# Changing a minibinder against a Paenibacillus MazG-like protein

The target is a MazG-like family protein from Paenibacillus.

Target sequence: MLDFLVSTEDINVDREDCCLKYKNNPAELLERGEILFLYIKNICRIGENKMIDLLQLQKRVYQNKVAKGFNVTDIFQEFCFIYGELSEACEAYLKKKDDLGEELADVALYLIGLSELLGINLEEEIIHKMEKNEKRIYENKDGVLTKVKE

Starting binder sequence: DSEELKRRVREAARASGNPEAQRLVEEVLARYGDRMKASDLMALLGRILKAKQKGEDAAEAVRRFAERFRMTQ

All structures and binding outcomes described here are computed predictions, not measurements.

## Around the target's F76 and F81

The first variant is M42S+L49N. Binder M42 rests against the target's F76, F79, C80 and Y83, and L49 against Q77 and F81. The pair is predicted to weaken binding, so the starting design remains the running best. No reliable pose emerges, possibly because small polar side chains cover these aromatic rings poorly.

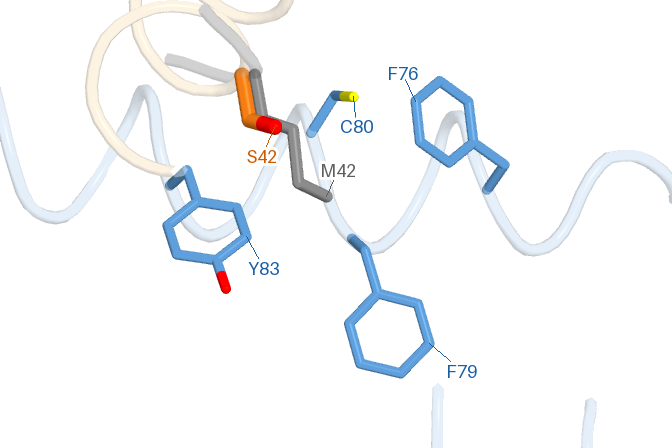
M42S is shown with target F76, F79, C80 and Y83, with the old side chain gray, the new one orange and the target's residues blue. The close-ups each come from a single predicted structure, whose polar contacts are dashed; a bond that most other predictions lack is treated as absent in the text.

R8M+M42A changes the same methionine along with binder R8, which lies against target F76. Predicted affinity decreases, and the binder's placement is uncertain. Alanine is nonpolar but short, so reach may matter at position 42, although R8M could also contribute.

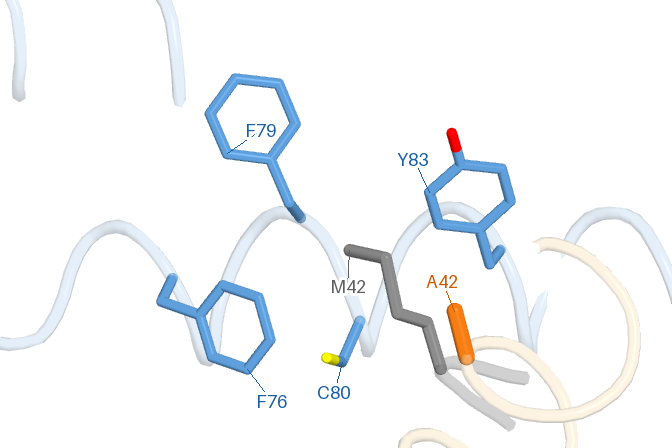
M42A is shown with target F76, F79, C80 and Y83.

## The acidic patch and its neighbors

R47Y+K50N+R64L replaces basic binder residues. R47 hydrogen-bonds to target S87, both arginines form salt bridges with E91, and K50 touches F81 while pairing with E85 and E88. The calculation disfavors this variant and finds no dependable pose. Removing so much positive charge opposite glutamates is a plausible cause.

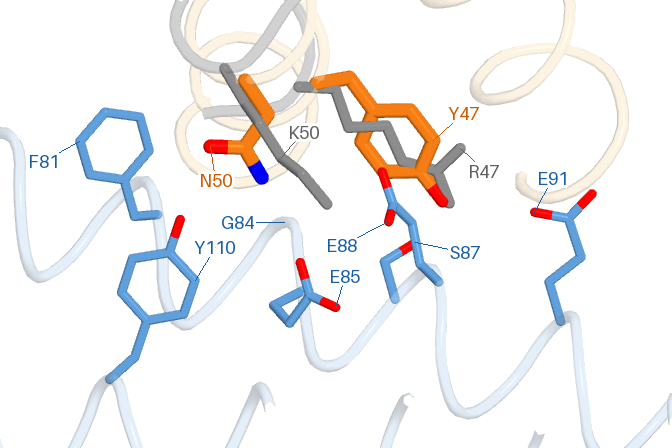
K50N and R47Y, laid onto the earlier design's pose, are shown with target F81, E85, S87, E88 and E91.

A43F+K50H alters that lysine and binder A43, which sits against target Y83. A weaker binder is expected, and its position is unresolved. Histidine is shorter than lysine and mostly neutral, while phenylalanine may crowd Y83.

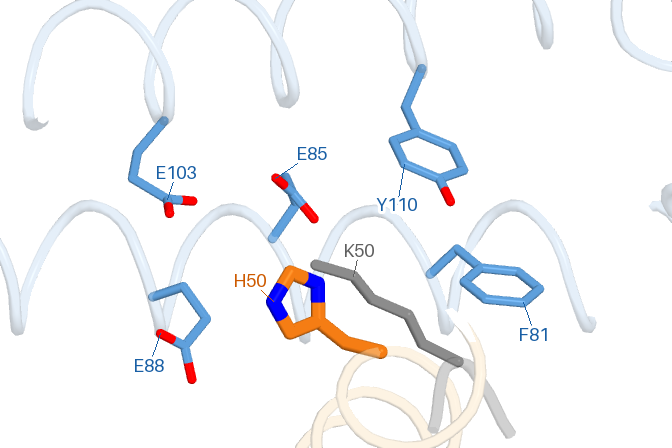
K50H is shown with target F81, E85 and E88.

In G46I+K50N+R68H, binder G46 only grazes target C80 and F81, K50 pairs with the glutamates, and R68 hydrogen-bonds to S87 while lying along C90 and E91. Binding is predicted to weaken, again without a trustworthy pose. Lost salt bridges could explain this, as could bulk where glycine allows a close approach.

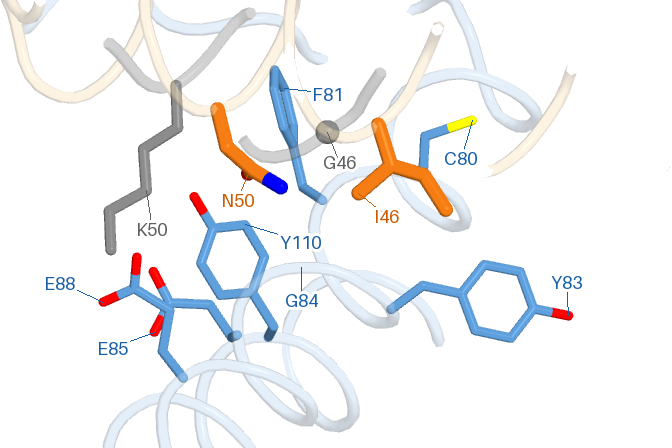
K50N and G46I are shown with target C80, F81, G84, E85 and E88.

## The aromatic cluster at F76

R8H+M42Y puts rings at two binder positions that touch target F76. The variant is disfavored by the calculation, which cannot place it reliably. A rigid tyrosine may fit the cluster less readily than flexible methionine.

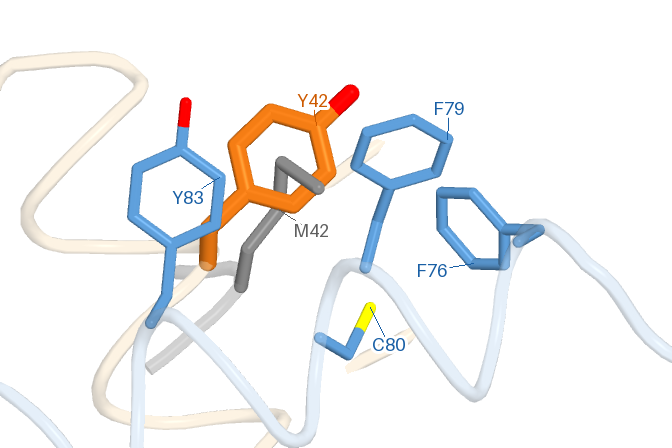
M42Y is shown with target F76, F79, C80 and Y83.

L5R+R8Y+M42E replaces all the binder's side chains resting on target F76. Predicted affinity falls, and no clear pose results. Introducing charges against an oily surface is probably costly, though no variant tests M42 alone.

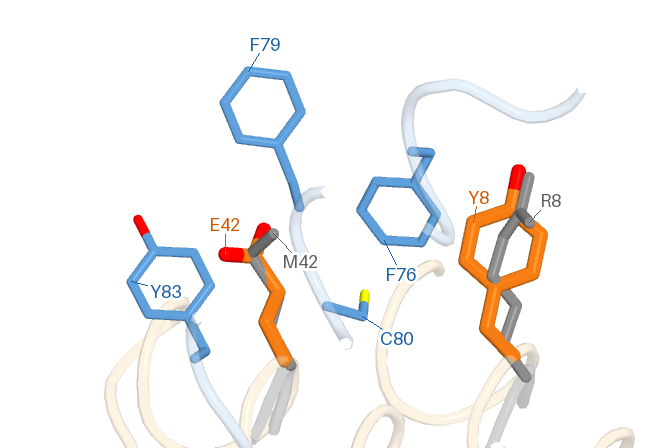
M42E and R8Y are shown with target F76, F79, C80 and Y83.

## Helix 3 and the target's F70 loop

L45E+K54F+E56G changes binder L45, which touches target C80, K54, which just brushes F70, and loop residue E56, which has no steady contact. It is predicted to strengthen binding and becomes the running best, carrying all three changes forward. F54 now rests on F70, E45 still touches C80, G56 makes no steady contact, and binder M71 gains contact with L94. Aromatic packing is an appealing explanation, but the changes are not tested separately.

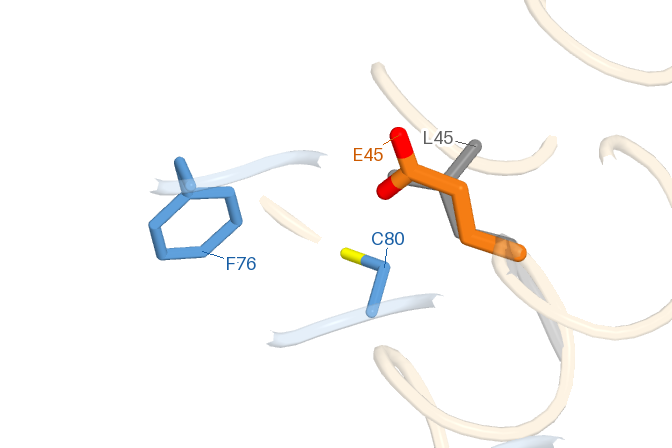
L45E is shown with target F76 and C80.

Next comes Q53E+F54W+E67Y. Binder Q53 and F54 both touch target F70, while E67 pairs with K95 and sits near the like-charged E91. This is expected to be a weaker binder than the running best. E53 and W54 keep F70, and E53 adds F81 and a hydrogen bond to the N71 backbone. However, Y67 has no steady partner, and the R68–S87 hydrogen bond and M71–L94 contact disappear, perhaps outweighing those gains.

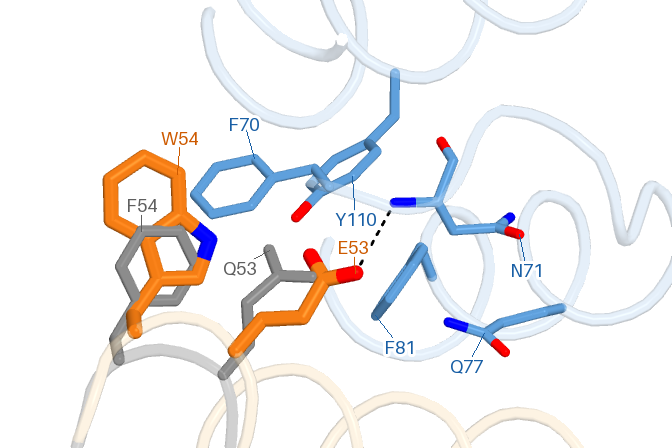
Q53E and F54W are shown with target F70, N71 and F81.

## Across the interface, from F70 to E91

Q53G+R64M+R68E changes binder Q53, on target F70, R64, salt-bridged to E91, and R68, which meets S87, C90 and E91. Predicted affinity decreases sharply. G53 loses F70, M64 touches E91 without a salt bridge, and binder R47 loses part of its hold on S87. E68 hydrogen-bonds to S87 but brings negative charge beside E91, making repulsion a likely contributor.

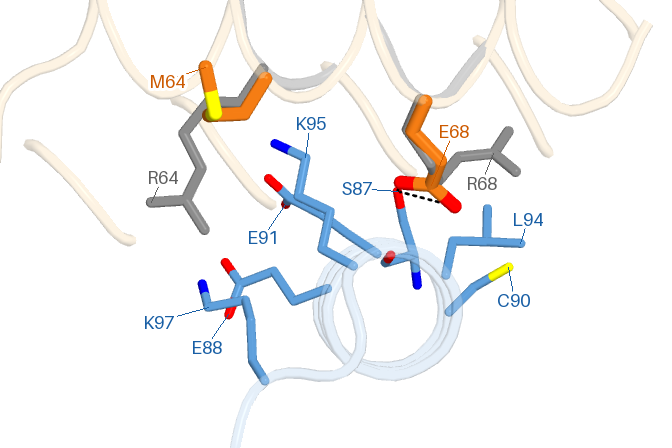
R68E and R64M are shown with target S87, C90 and E91.

In S39I+L49K+Q53N, the outgoing binder residues touch target Y83, the Q77/F81 pair and F70, respectively. The calculation strongly disfavors it. I39 keeps Y83, and K49 keeps its partners and adds a hydrogen bond to Q77. N53 no longer reaches F70, however, and the K50–F81 and M71–L94 contacts vanish. Poorer coverage of the rings may be responsible.

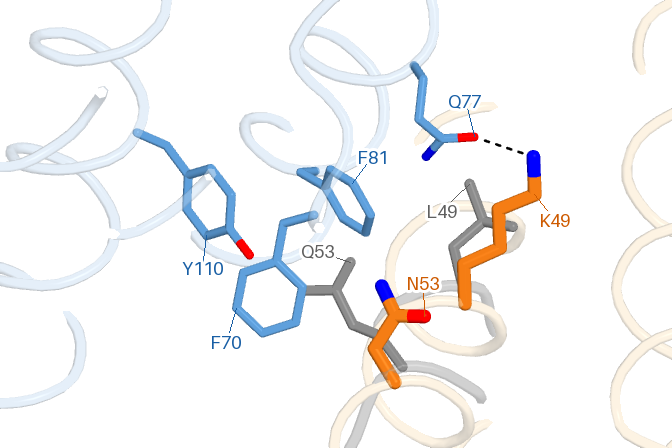
L49K and Q53N are shown with target F70, Q77 and F81.

L49I+E67R changes the binder leucine on target Q77 and F81 and the glutamate paired with K95. A much weaker binder is expected. I49 retains its partners, R67 finds none, and M71 leaves L94. Losing the K95 salt bridge or introducing a β-branched residue into the helix may hurt, but the contacts do not readily explain so large a drop.

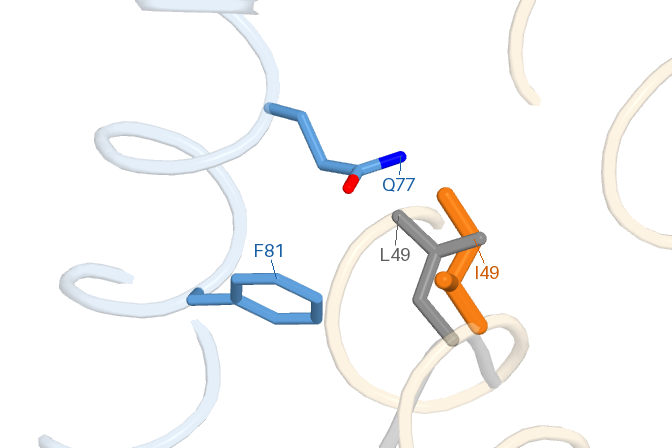
L49I is shown with target Q77 and F81.

F54M+R64M+F65W alters binder F54, on target F70, R64, paired with E91, and F65, which skims S87. Predicted affinity decreases. M54 keeps F70, W65 still only skims S87, and binder E67 gains packing against K95. As with the earlier R64M, the salt bridge goes and R47 loses some S87 contact, suggesting that R64 helps organize this patch.

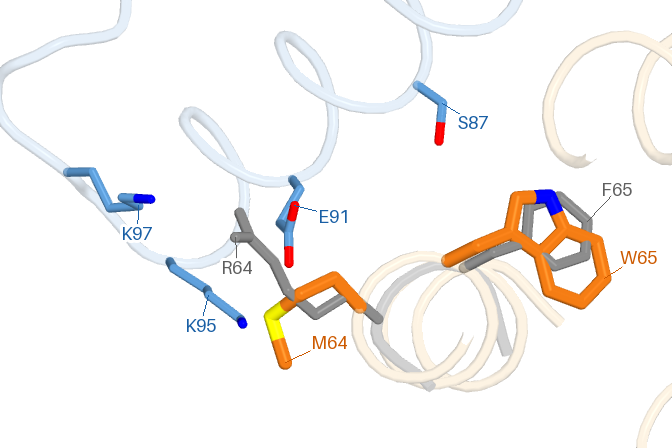
R64M and F65W are shown with target S87, E91 and K97.

E45L+F54W+R64N restores the binder's leucine opposite target C80, enlarges the ring on F70 and replaces an arginine paired with E91. It is predicted to weaken binding greatly, and no credible pose is found. Every variant lacking R64 has been disfavored, which makes that loss a suspect without clearing the other changes.

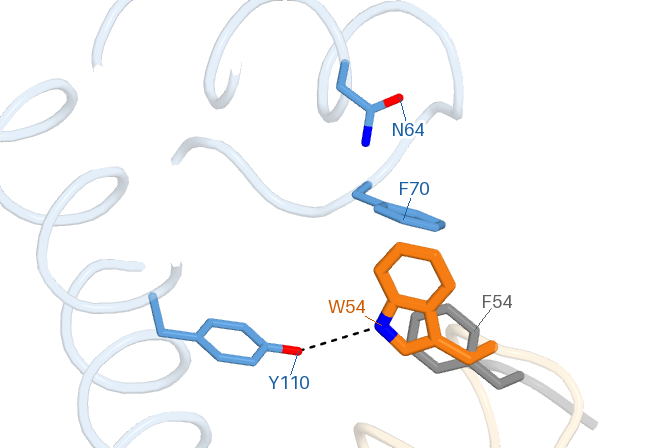
F54W is shown with target N64, F70 and Y110.

## The target's S87, C90 and E91

Q53E+R68Q changes binder Q53, on target F70, and R68, which hydrogen-bonds to S87 and touches C90 and E91. Predicted affinity is essentially unchanged, and the running best stays. E53 keeps F70, Q68 bonds to the S87 backbone and touches E91, and M71 loses L94. Position 68 apparently need not be positive, and Q53E seems tolerable here.

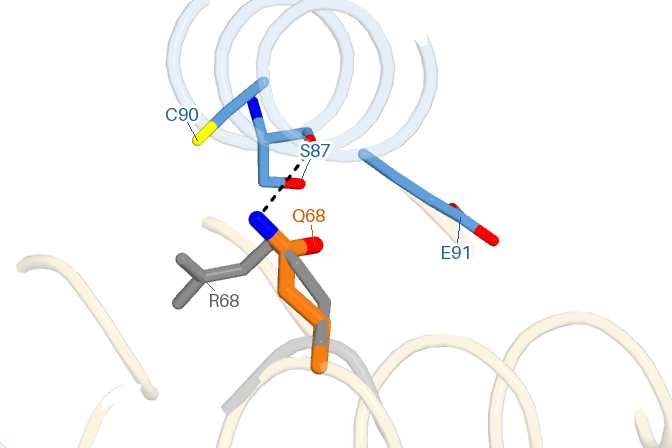
R68Q is shown with target S87, C90 and E91.

A43V+R47H+M71Y replaces binder A43, on target Y83, M71, on L94, and R47, which hydrogen-bonds to S87, touches E88 and pairs with E91. The calculation disfavors it. V43 adds S87, but Y71 has no steady contact, and H47 only touches G84 and E88. Binder R8 and R68 gain salt bridges to D74 and E91, while E67 loses K95 and R68 loses C90. The new contacts may not compensate for R47's missing polar network.

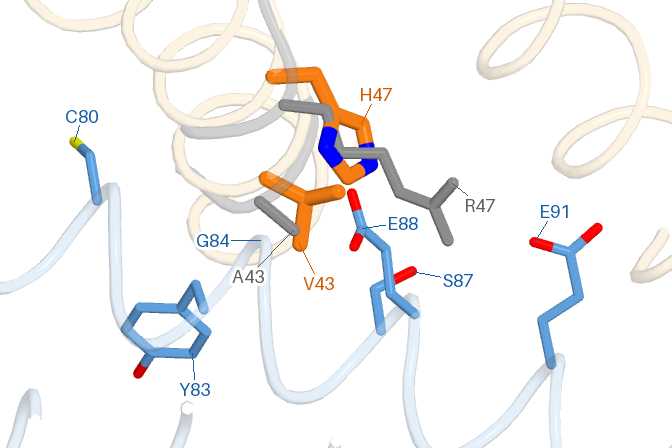
R47H and A43V are shown with target Y83, G84, S87, E88 and E91.

R68Y+M71Q changes the binder arginine at target S87, C90 and E91 and the methionine on L94. It is expected to be a much stronger binder and becomes the running best. Y68 lies across S87, C90 and E91 without the former hydrogen bond, Q71 has no steady contact, and binder E67 no longer sits close to E91. A broad ring may suit this surface, and repulsion may ease, but neither change is isolated.

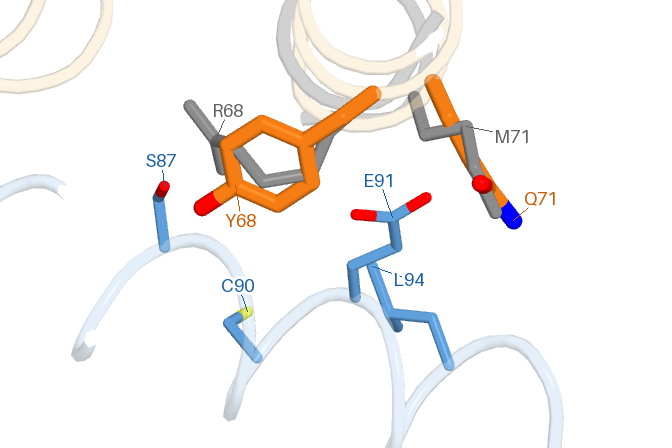
R68Y and M71Q are shown with target S87, C90, E91 and L94.

## What the target wants from a binder

The best design overall carries L45E+K54F+E56G+R68Y+M71Q. Its modelled interface is confident, and it is predicted to bind much more strongly than the start.

Final binder sequence: DSEELKRRVREAARASGNPEAQRLVEEVLARYGDRMKASDLMALEGRILKAKQFGGDAAEAVRRFAEYFRQTQ

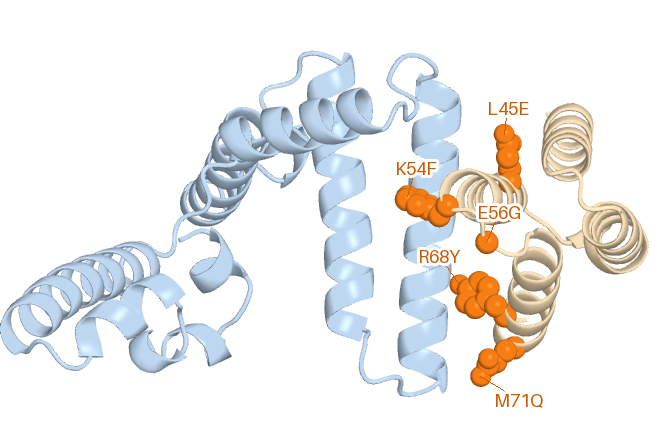
The final complex is shown with the target pale blue, the binder pale orange and side chains that differ from the start as orange spheres.

Because changes always come in groups, preferences at individual positions are inferences. The predictions favor covering the target's aromatic residues: flexible, nonpolar M42 in the F76/F79/Y83 cluster, flanked by L5, R8 and small residues at 39 and 43, with leucine at 49 on F81. Target F70 appears to suit phenylalanine at binder position 54 and a side chain of glutamine's length at 53.

Opposite target E85, E88 and E91, the predictions favor long, positive side chains at binder positions 47, 50 and 64, with tyrosine at 68 covering S87, C90 and E91. Contact with L94 appears dispensable. They disfavor variants that remove those basic residues, replace M42, L49 or E67, shorten residue 53, add bulk at 43 or 46, or place a negative charge at 68.